# Tuning an antibody against a Myb-like domain-containing protein

The target is a Myb-like domain-containing protein from Mesangiospermae.

Target sequence: MCTFQQSPKKTSEGSNGRTSMREFSEDEETLIAMMFKLVGKRWHLIAGRIPGRTAEEIEMYWTSKYSS

Starting antibody Fv, with VH and VL each numbered sequentially: VH: QVQLVQSGAEVKKPGASVKVSCKASGYTNTYYAIHWVRQAPGQGLEWMGYIRPYDGNTNYHQNFKDRVTMTRDTSISTAYMELSRLRSDDTAVYYCARTFNYGDIWSGFDPWGQGTTVTVSS VL: DIVMSQSPSSLSASVGDRVTITCKSSQSLLYSELERNALAWYQQKPGKSPKLLIQWADSRESGVPDRFSGSGSGTDFTLTISSLQPEDFATYYCQQFYSGWTFGQGTKLEIK

Structure prediction before any mutation:
């Protein structure tokens, strides 16, 4: 059964990016990490400094990488 | 982690030039600048300028802008600071240091190189 | 240039003491949008390069002991060492990076 709401964890073509399907570059990861040290969970402020990324994408990236 | 390794000590006569190198190991991104800071014996820290290796953009403190040139060679991850028309009061330890830079956002300096002693004497 | 004034210029203290070093800037270092101050603290031991302890006034760097803390906003900033240790003998510098880069003159901390 195809579960359209829950795409595979790997990148899936045609997804709207709601599942963090697109990889973050090393430069983007560095910028996110520095901005998080500066502004914390104020995702809008971080996203405003990273072209082409939304606050939701930044939050999803962070949660998937640093959740505990 | 990034390390900054500087060239060795220099002894120069007044009127000469010195060129200090700063090689970054472990460099992995474009969002940084290399600053140069000097410290005369028994004195505090004096900022001289920076170079952004990504695009070669430089910014020099007014006290040095007529005598300093900062360059880089990205193929070997190395920044250079050249100070010309040396005087005895240019005797100091010269440090390179890395900072994060993106747009108007900067950070503190981390890491620092080990320092290069430049002695200017007749 | 933004002028950075540290006080005291030197002090002596005993192991276990609380030590406070202040730093004043000639203008505000606050990025109001980010609610962060462009202020760093460095430790320099004799013969060594400076080490970043704290950036953005209160953000302790990885590996820096908890006894080091930074506080303040705008023009007045403080570095506190809550329980002085023998290895804390050093000179401490504040630095602004709001507009240009300027260091304070340093505070030499001697342990009795």
């Amino acid at each position: 059964m195809c579960t359209f709401q829950q795409s595979p964890k790997k990148t899936s073509e045609g997804s709207n990016g709601r599942t963090s399907m697109r990889e973050f570059s090393e430069d983007e990861e560095t910028l996110i990490a520095m901005m998080f040290k500066l502004v914390g969970k104020r995702w809008h402020l971080i996203a405003g400094r990273i072209p082409g990324r939304t606050a939701e994408e930044i939050e999803m990236y962070w949660t998937s990488k640093y959740s505990s | 982690q990034v390390q900054l390794v500087q060239s060795g000590a220099e002894v120069k006569k007044p009127g000469a030039s010195v060129k200090v190198s700063c090689k970054a190991s472990g460099y992995t991104n474009t969002y940084y600048a290399i600053h140069w800071v000097r410290q005369a014996p028994g004195q505090g820290l004096e900022w001289m300028g920076y170079i952004r290796p990504y695009d070669g953009n430089t910014n020099y403190h007014q006290n040095f802008k007529d005598r300093v040139t900062m360059t880089r060679d990205t193929s070997i991850s190395t920044a250079y600071m050249e100070l010309s028309r040396l005087r005895s009061d240019d005797t100091a330890v010269y440090y390179c240091a890395r900072t994060f830079n993106y747009g108007d956002i900067w950070s503190g300096f981390d890491p620092w190189g080990q320092g290069t002693t430049v002695t200017v004497s007749s | 240039d933004i002028v950075m004034s540290q006080s005291p210029s030197s002090l002596s203290a005993s192991v276990g003491d609380r030590v406070t070093i202040t730093c004043k800037s000639s203008q505000s270092l606050l990025y109001s949008e980010l609610e962060r101050n462009a202020l760093a603290w460095y430790q320099q031991k004799p013969g060594k390069s400076p080490k970043l302890l704290i950036q953005w006034a209160d953000s302790r760097e990885s590996g820096v002991p908890d006894r080091f803390s930074g506080s303040g906003s705008g023009t007045d900033f403080t570095l506190t060492i809550s329980s002085l240790q023998p290895e804390d003998f050093a000179t401490y510098y504040c630095q602004q990076f709001y507009s240009g880069w300027t260091f304070g003159q340093g505070t030499k901390l001697e342990i009795k």

All structures and binding changes here come from a model's assessment of each variant's interface, not from measurements.

## 1. What does VH Y31D do?

Result: The change is computed to be unfavorable, so the starting design remains the current lead. In CDR-H1, VH Y31 rests against target helix residues D27 and L31. With aspartate, the model cannot place the antibody reliably. Losing the ring's surface and putting a negative charge near target D27 could both contribute.

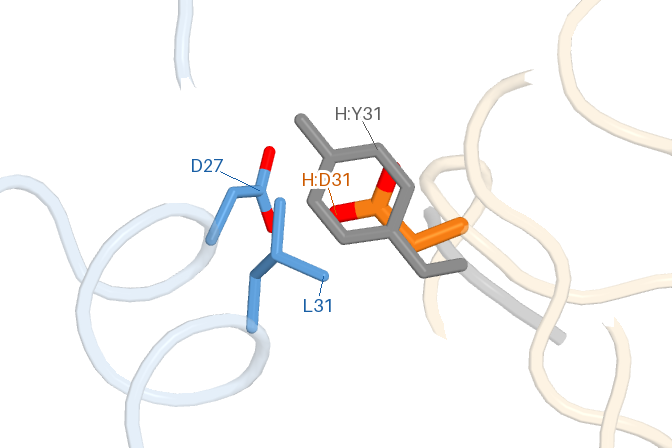
VH Y31D beside target D27 and L31, with the old side chain gray, the new one orange and target residues blue. Each close-up shows one of several predicted models, with close polar atoms joined by dashes; the text counts only contacts that most of the models share.

## 2. How does VH T30H + VL L34Y compare?

Result: This design is computed to be roughly neutral and is set aside. VH H30 keeps threonine's hydrogen bond to target D27 and adds packing there. In CDR-L1, VL Y34 preserves leucine's contacts with target L38, V39 and R42, reaches target M35 and hydrogen-bonds to target R49. The extra contacts bring no clear predicted gain.

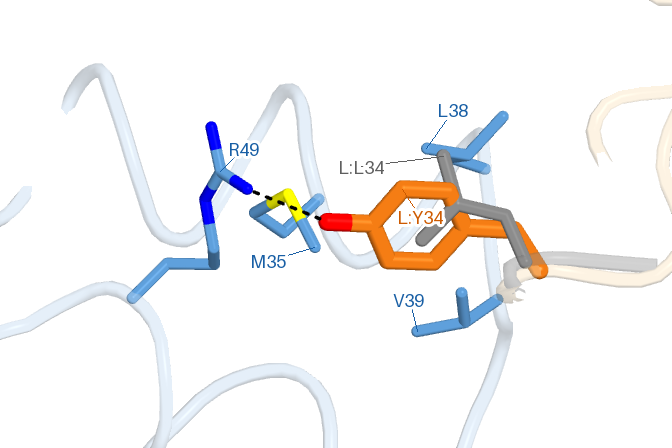
VL L34Y near target M35, L38, V39 and R49, with the old binder overlaid on the new pose.

## 3. What about VH Y31L + VL Y31H?

Result: Computed to be favorable, this pair becomes the current lead. VH L31 retains tyrosine's packing against target D27 and L31 and adds target F4 and T30. In CDR-L1, VL H31 grazes target R49, where tyrosine had no lasting contact. Leucine may fit its partly hydrophobic patch better, but neither change is tested alone.

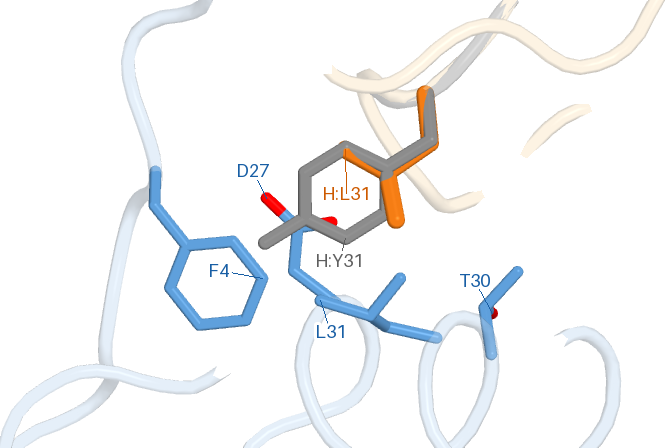
VH Y31L among target F4, D27, T30 and L31, overlaid in the new pose.

## 4. What follows from VH N29H + VH Y54S + VL Q55Y?

Result: The computed effect is about neutral, and the current lead stays. VH N29's hydrogen bond and packing with target T30 disappear, as do those of VH Y54, in CDR-H2, with target Q5. Framework residue VL Y55 only brushes target K37. The lost contacts may be dispensable, or the changes may offset one another.

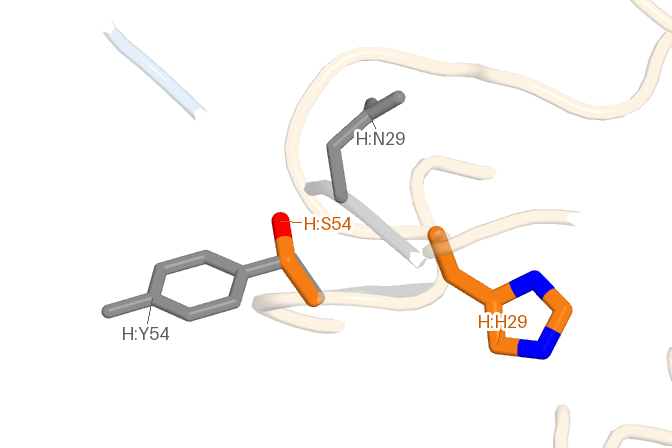
VH N29H + VH Y54S overlaid in the new pose, with no target residue near enough to draw.

## 5. How does VH N29Y fare?

Result: This change is computed to be unfavorable and is dropped. Tyrosine gives up this CDR-H1 position's contacts with target T30, the pose shifts, and VH Y102 loses its hydrogen bond to the target R49 backbone. Design 4 loses these contacts too without a net penalty, so the larger ring's effect on the pose may be what matters.

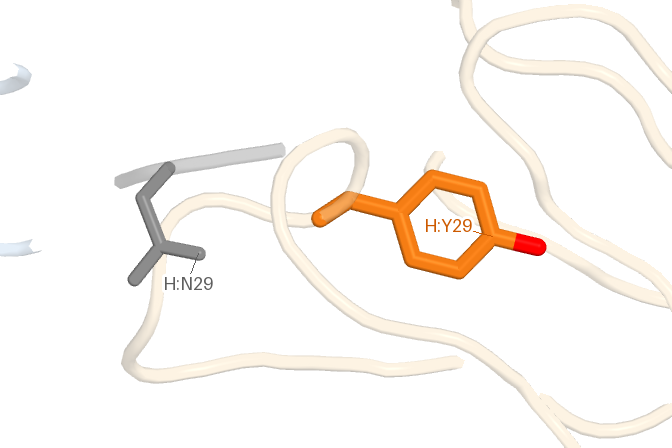
VH N29Y overlaid in the new pose, with no target residue within drawing range.

## 6. What happens with VH N101I + VL L34K?

Result: The pair is computed to be strongly unfavorable and is not kept. No reliable pose emerges. VH N101, in CDR-H3, has no steady contact to lose, whereas VL L34 lies against target L38 and V39. Lysine may suit that greasy patch poorly, especially beside positively charged target R42, though the VH change could also be responsible.

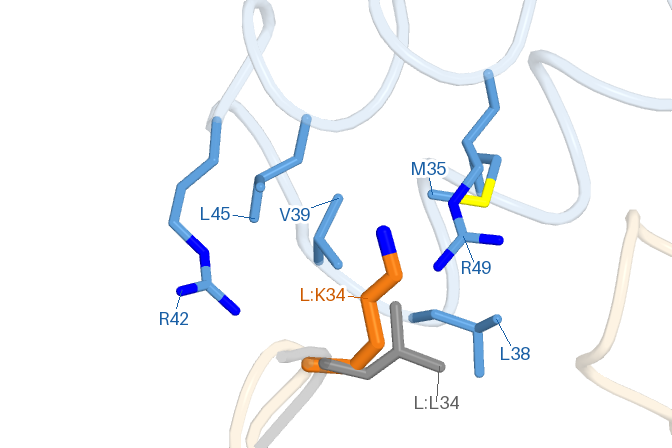
VL L34K placed on the earlier pose, near target M35, L38, V39, R42, L45 and R49.

## 7. Where does VH Y54R + VL L34V + VL A38Y land?

Result: The combination is computed to be favorable, and all three changes enter the current lead. VH R54 gives up tyrosine's contacts with target Q5. VL V34 keeps leucine's packing against target L38 and V39 and its backbone hydrogen bond to target R42. In CDR-L1, VL Y38 just reaches target L38, where alanine had no steady contact.

Elsewhere, VL W56 gains packing against target M34 and K37, and VH S107 meets target M34, while VL E33 leaves target L45 and VH Y102 loses its bond to target R49. A closer fit around target M34 may explain the net gain.

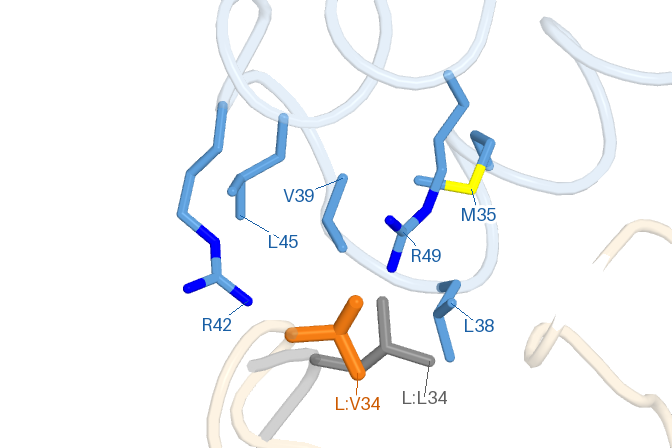
VL L34V with target M35, L38, V39, R42, L45 and R49.

## 8. What is the effect of VL R36I?

Result: Isoleucine is computed to be strongly unfavorable, so arginine stays. In CDR-L1, VL R36 both leans on target L38 and hydrogen-bonds to its backbone. Isoleucine keeps the packing, but its side chain cannot donate a hydrogen bond, which probably explains much of the penalty. VH S107 also leaves target M34.

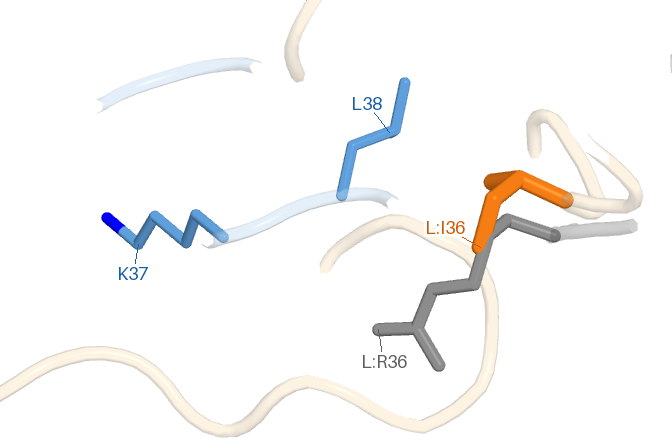
VL R36I next to target K37 and L38.

## 9. How about VH T28N + VL R36L?

Result: Computed to be strongly unfavorable, this design is discarded. The model finds no dependable pose. In the current lead, VH T28 of CDR-H1 merely skims target E26, so suspicion falls on VL L36, which, like isoleucine, cannot replace arginine's hydrogen bond.

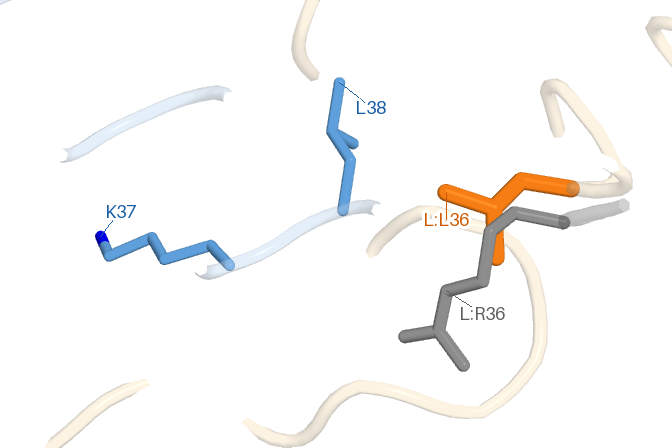
VL R36L next to target K37 and L38.

## 10. What comes of VH T28K + VH F100L + VH D104Y?

Result: Together these are computed to be strongly unfavorable, and none is kept. VH K28 now packs against target E26. In CDR-H3, however, VH L100 holds target T30 and M34 but loses phenylalanine's contact with target L31, and VH Y104 trades a salt bridge to target R49 for a glancing touch. The CDR-H3 losses plausibly outweigh the contacts gained elsewhere.

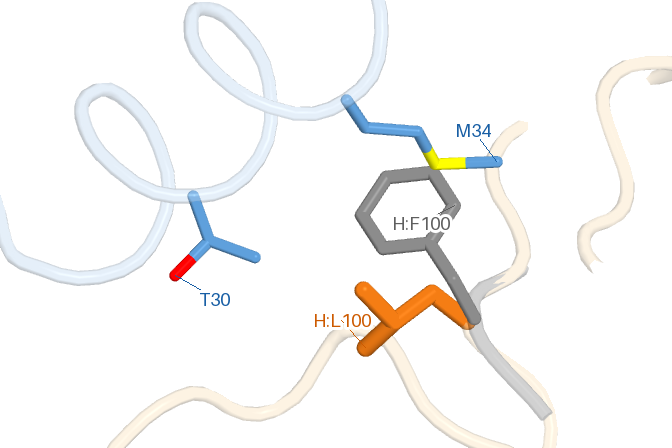
VH F100L by target T30 and M34, overlaid in the new pose.

## 11. What does VL W56L do?

Result: The change is computed to be strongly unfavorable, leaving the current lead in place. VL W56, in CDR-L2, spans target M34, K37 and L38. Leucine reaches only target L38, and VH S107 loses target M34 as well. This helix face appears to need a broad side chain.

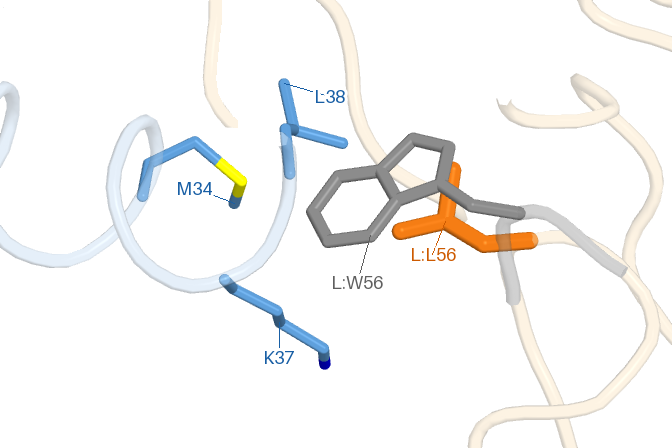
VL W56L facing target M34, K37 and L38.

## 12. How does VH F100T + VL E33Y compare?

Result: This pair, computed to be strongly unfavorable, is left behind. Its pose is too uncertain to interpret. Threonine removes the VH ring that covers target T30, L31 and M34, while tyrosine removes the CDR-L1 charge that pairs with target R49. Either loss could account for the outcome.

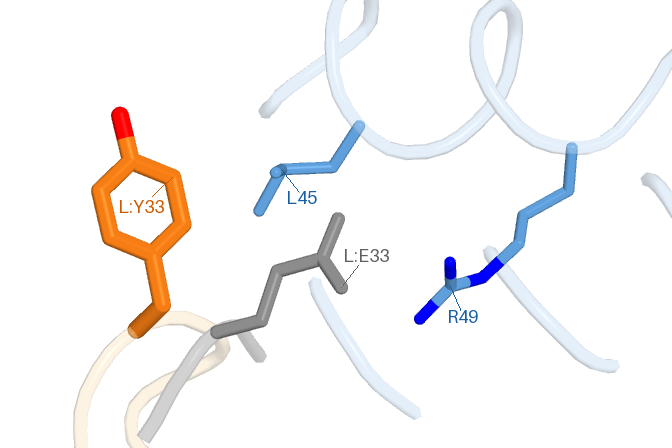
VL E33Y placed on the earlier pose, near target L45 and R49.

## 13. What happens with VL Y38Q?

Result: Glutamine is computed to be unfavorable, so tyrosine stays. The light contact with target L38 vanishes, although VL R36 gains a hydrogen bond to the target K37 backbone. These contacts hardly explain the penalty; the ring may help support neighboring antibody residues.

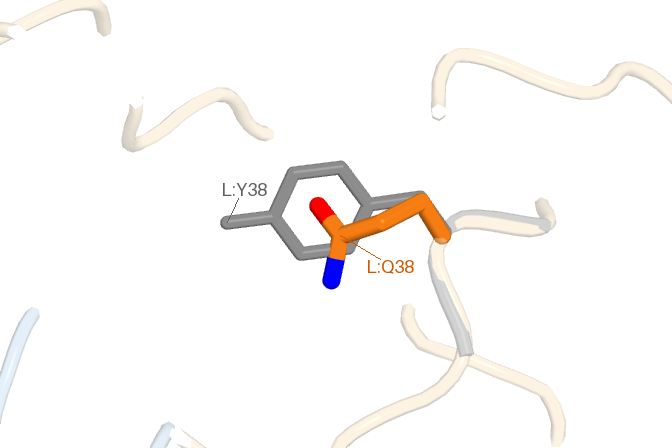
VL Y38Q overlaid in the new pose, with no target residue close enough to show.

## 14. How does VL V34L fare?

Result: Restoring leucine is computed to be favorable, and this design becomes the current lead. VL L34 keeps its contacts with target V39 and R42 but not target L38, and VL E33 regains packing against target L45. Meanwhile, VH I105 loses target R49 and VH S107 loses target M34. The contacts offer no clear explanation, but the outcome suggests that design 7 owes its gain to its other changes.

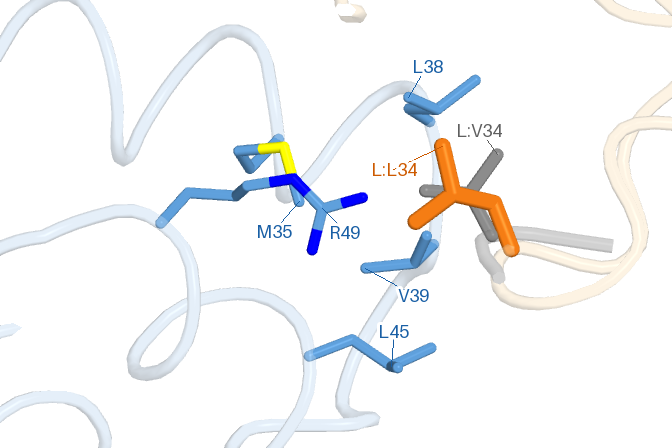
VL V34L near target M35, L38, V39, L45 and R49, overlaid in the new pose.

## 15. What does VH D104Y do alone?

Result: By itself, the change is computed to be strongly unfavorable, and aspartate stays. Tyrosine hydrogen-bonds to target R49 and lies against it, but the salt bridge is gone. A neutral ring seems a poor substitute for the negative charge, which may also help explain design 10.

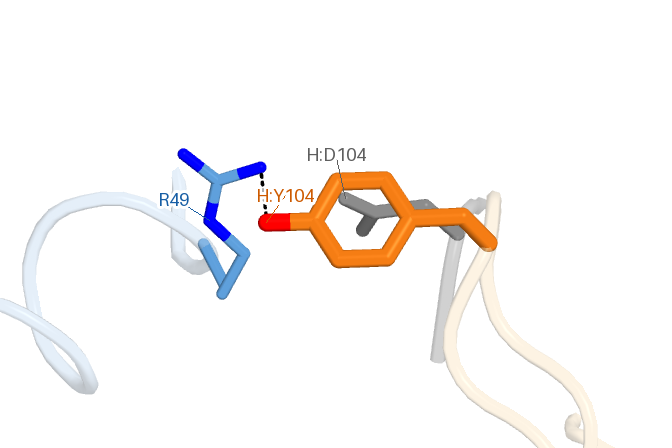
VH D104Y beside target R49.

## 16. What about VH Y27H?

Result: The change is computed to be essentially neutral and is not adopted. Tyrosine at this CDR-H1 position has no persistent target contact, and histidine only grazes target E26, consistent with a site at the edge of the interface.

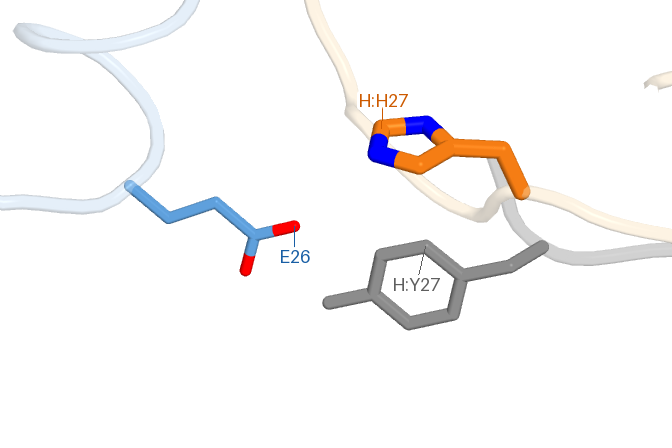
VH Y27H beside target E26.

## What does this target want from a binder?

Design 14 is the best overall, carrying VH Y31L + VH Y54R + VL Y31H + VL A38Y. It is computed to be far more favorable than the start, with moderate confidence in its predicted interface.

Its sequence: VH: QVQLVQSGAEVKKPGASVKVSCKASGYTNTLYAIHWVRQAPGQGLEWMGYIRPRDGNTNYHQNFKDRVTMTRDTSISTAYMELSRLRSDDTAVYYCARTFNYGDIWSGFDPWGQGTTVTVSS VL: DIVMSQSPSSLSASVGDRVTITCKSSQSLLHSELERNYLAWYQQKPGKSPKLLIQWADSRESGVPDRFSGSGSGTDFTLTISSLQPEDFATYYCQQFYSGWTFGQGTKLEIK

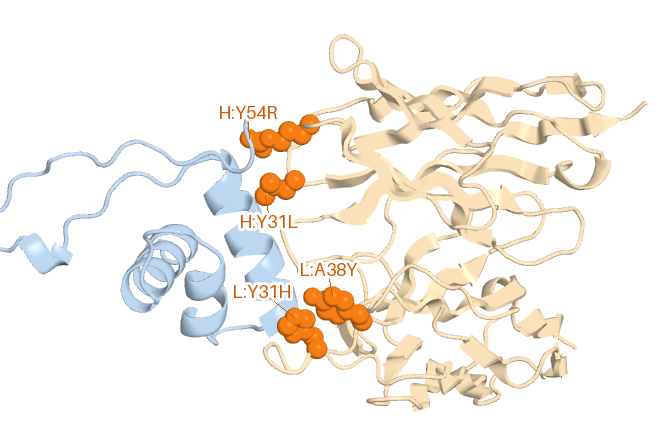
The final complex, with the target pale blue, the antibody pale orange and side chains that differ from the start as orange spheres.

The predictions favor hydrophobic cover for the target's helical surface from T30 to V39. VH L31 and VH F100 sit toward one end, the broad ring of VL W56 spans the middle, and VH I105 and VL L34 cover the other end. They also favor arginine at VL 36, bonded to the target L38 backbone, leucine over valine at VL 34, and tyrosine over glutamine at VL 38.

The target's arginines are modelled with acidic partners: VH D104 and VL E33 for target R49, and VL E35, never varied here, for target R42.

The predictions argue against aspartate at VH 31, tyrosine at VH 29 or VH 104, an aliphatic residue at VL 36 and shrinking VL W56 to leucine. Lysine at VL 34, tyrosine at VL 33 and smaller residues at VH 100 also look risky, though they appear only alongside other changes.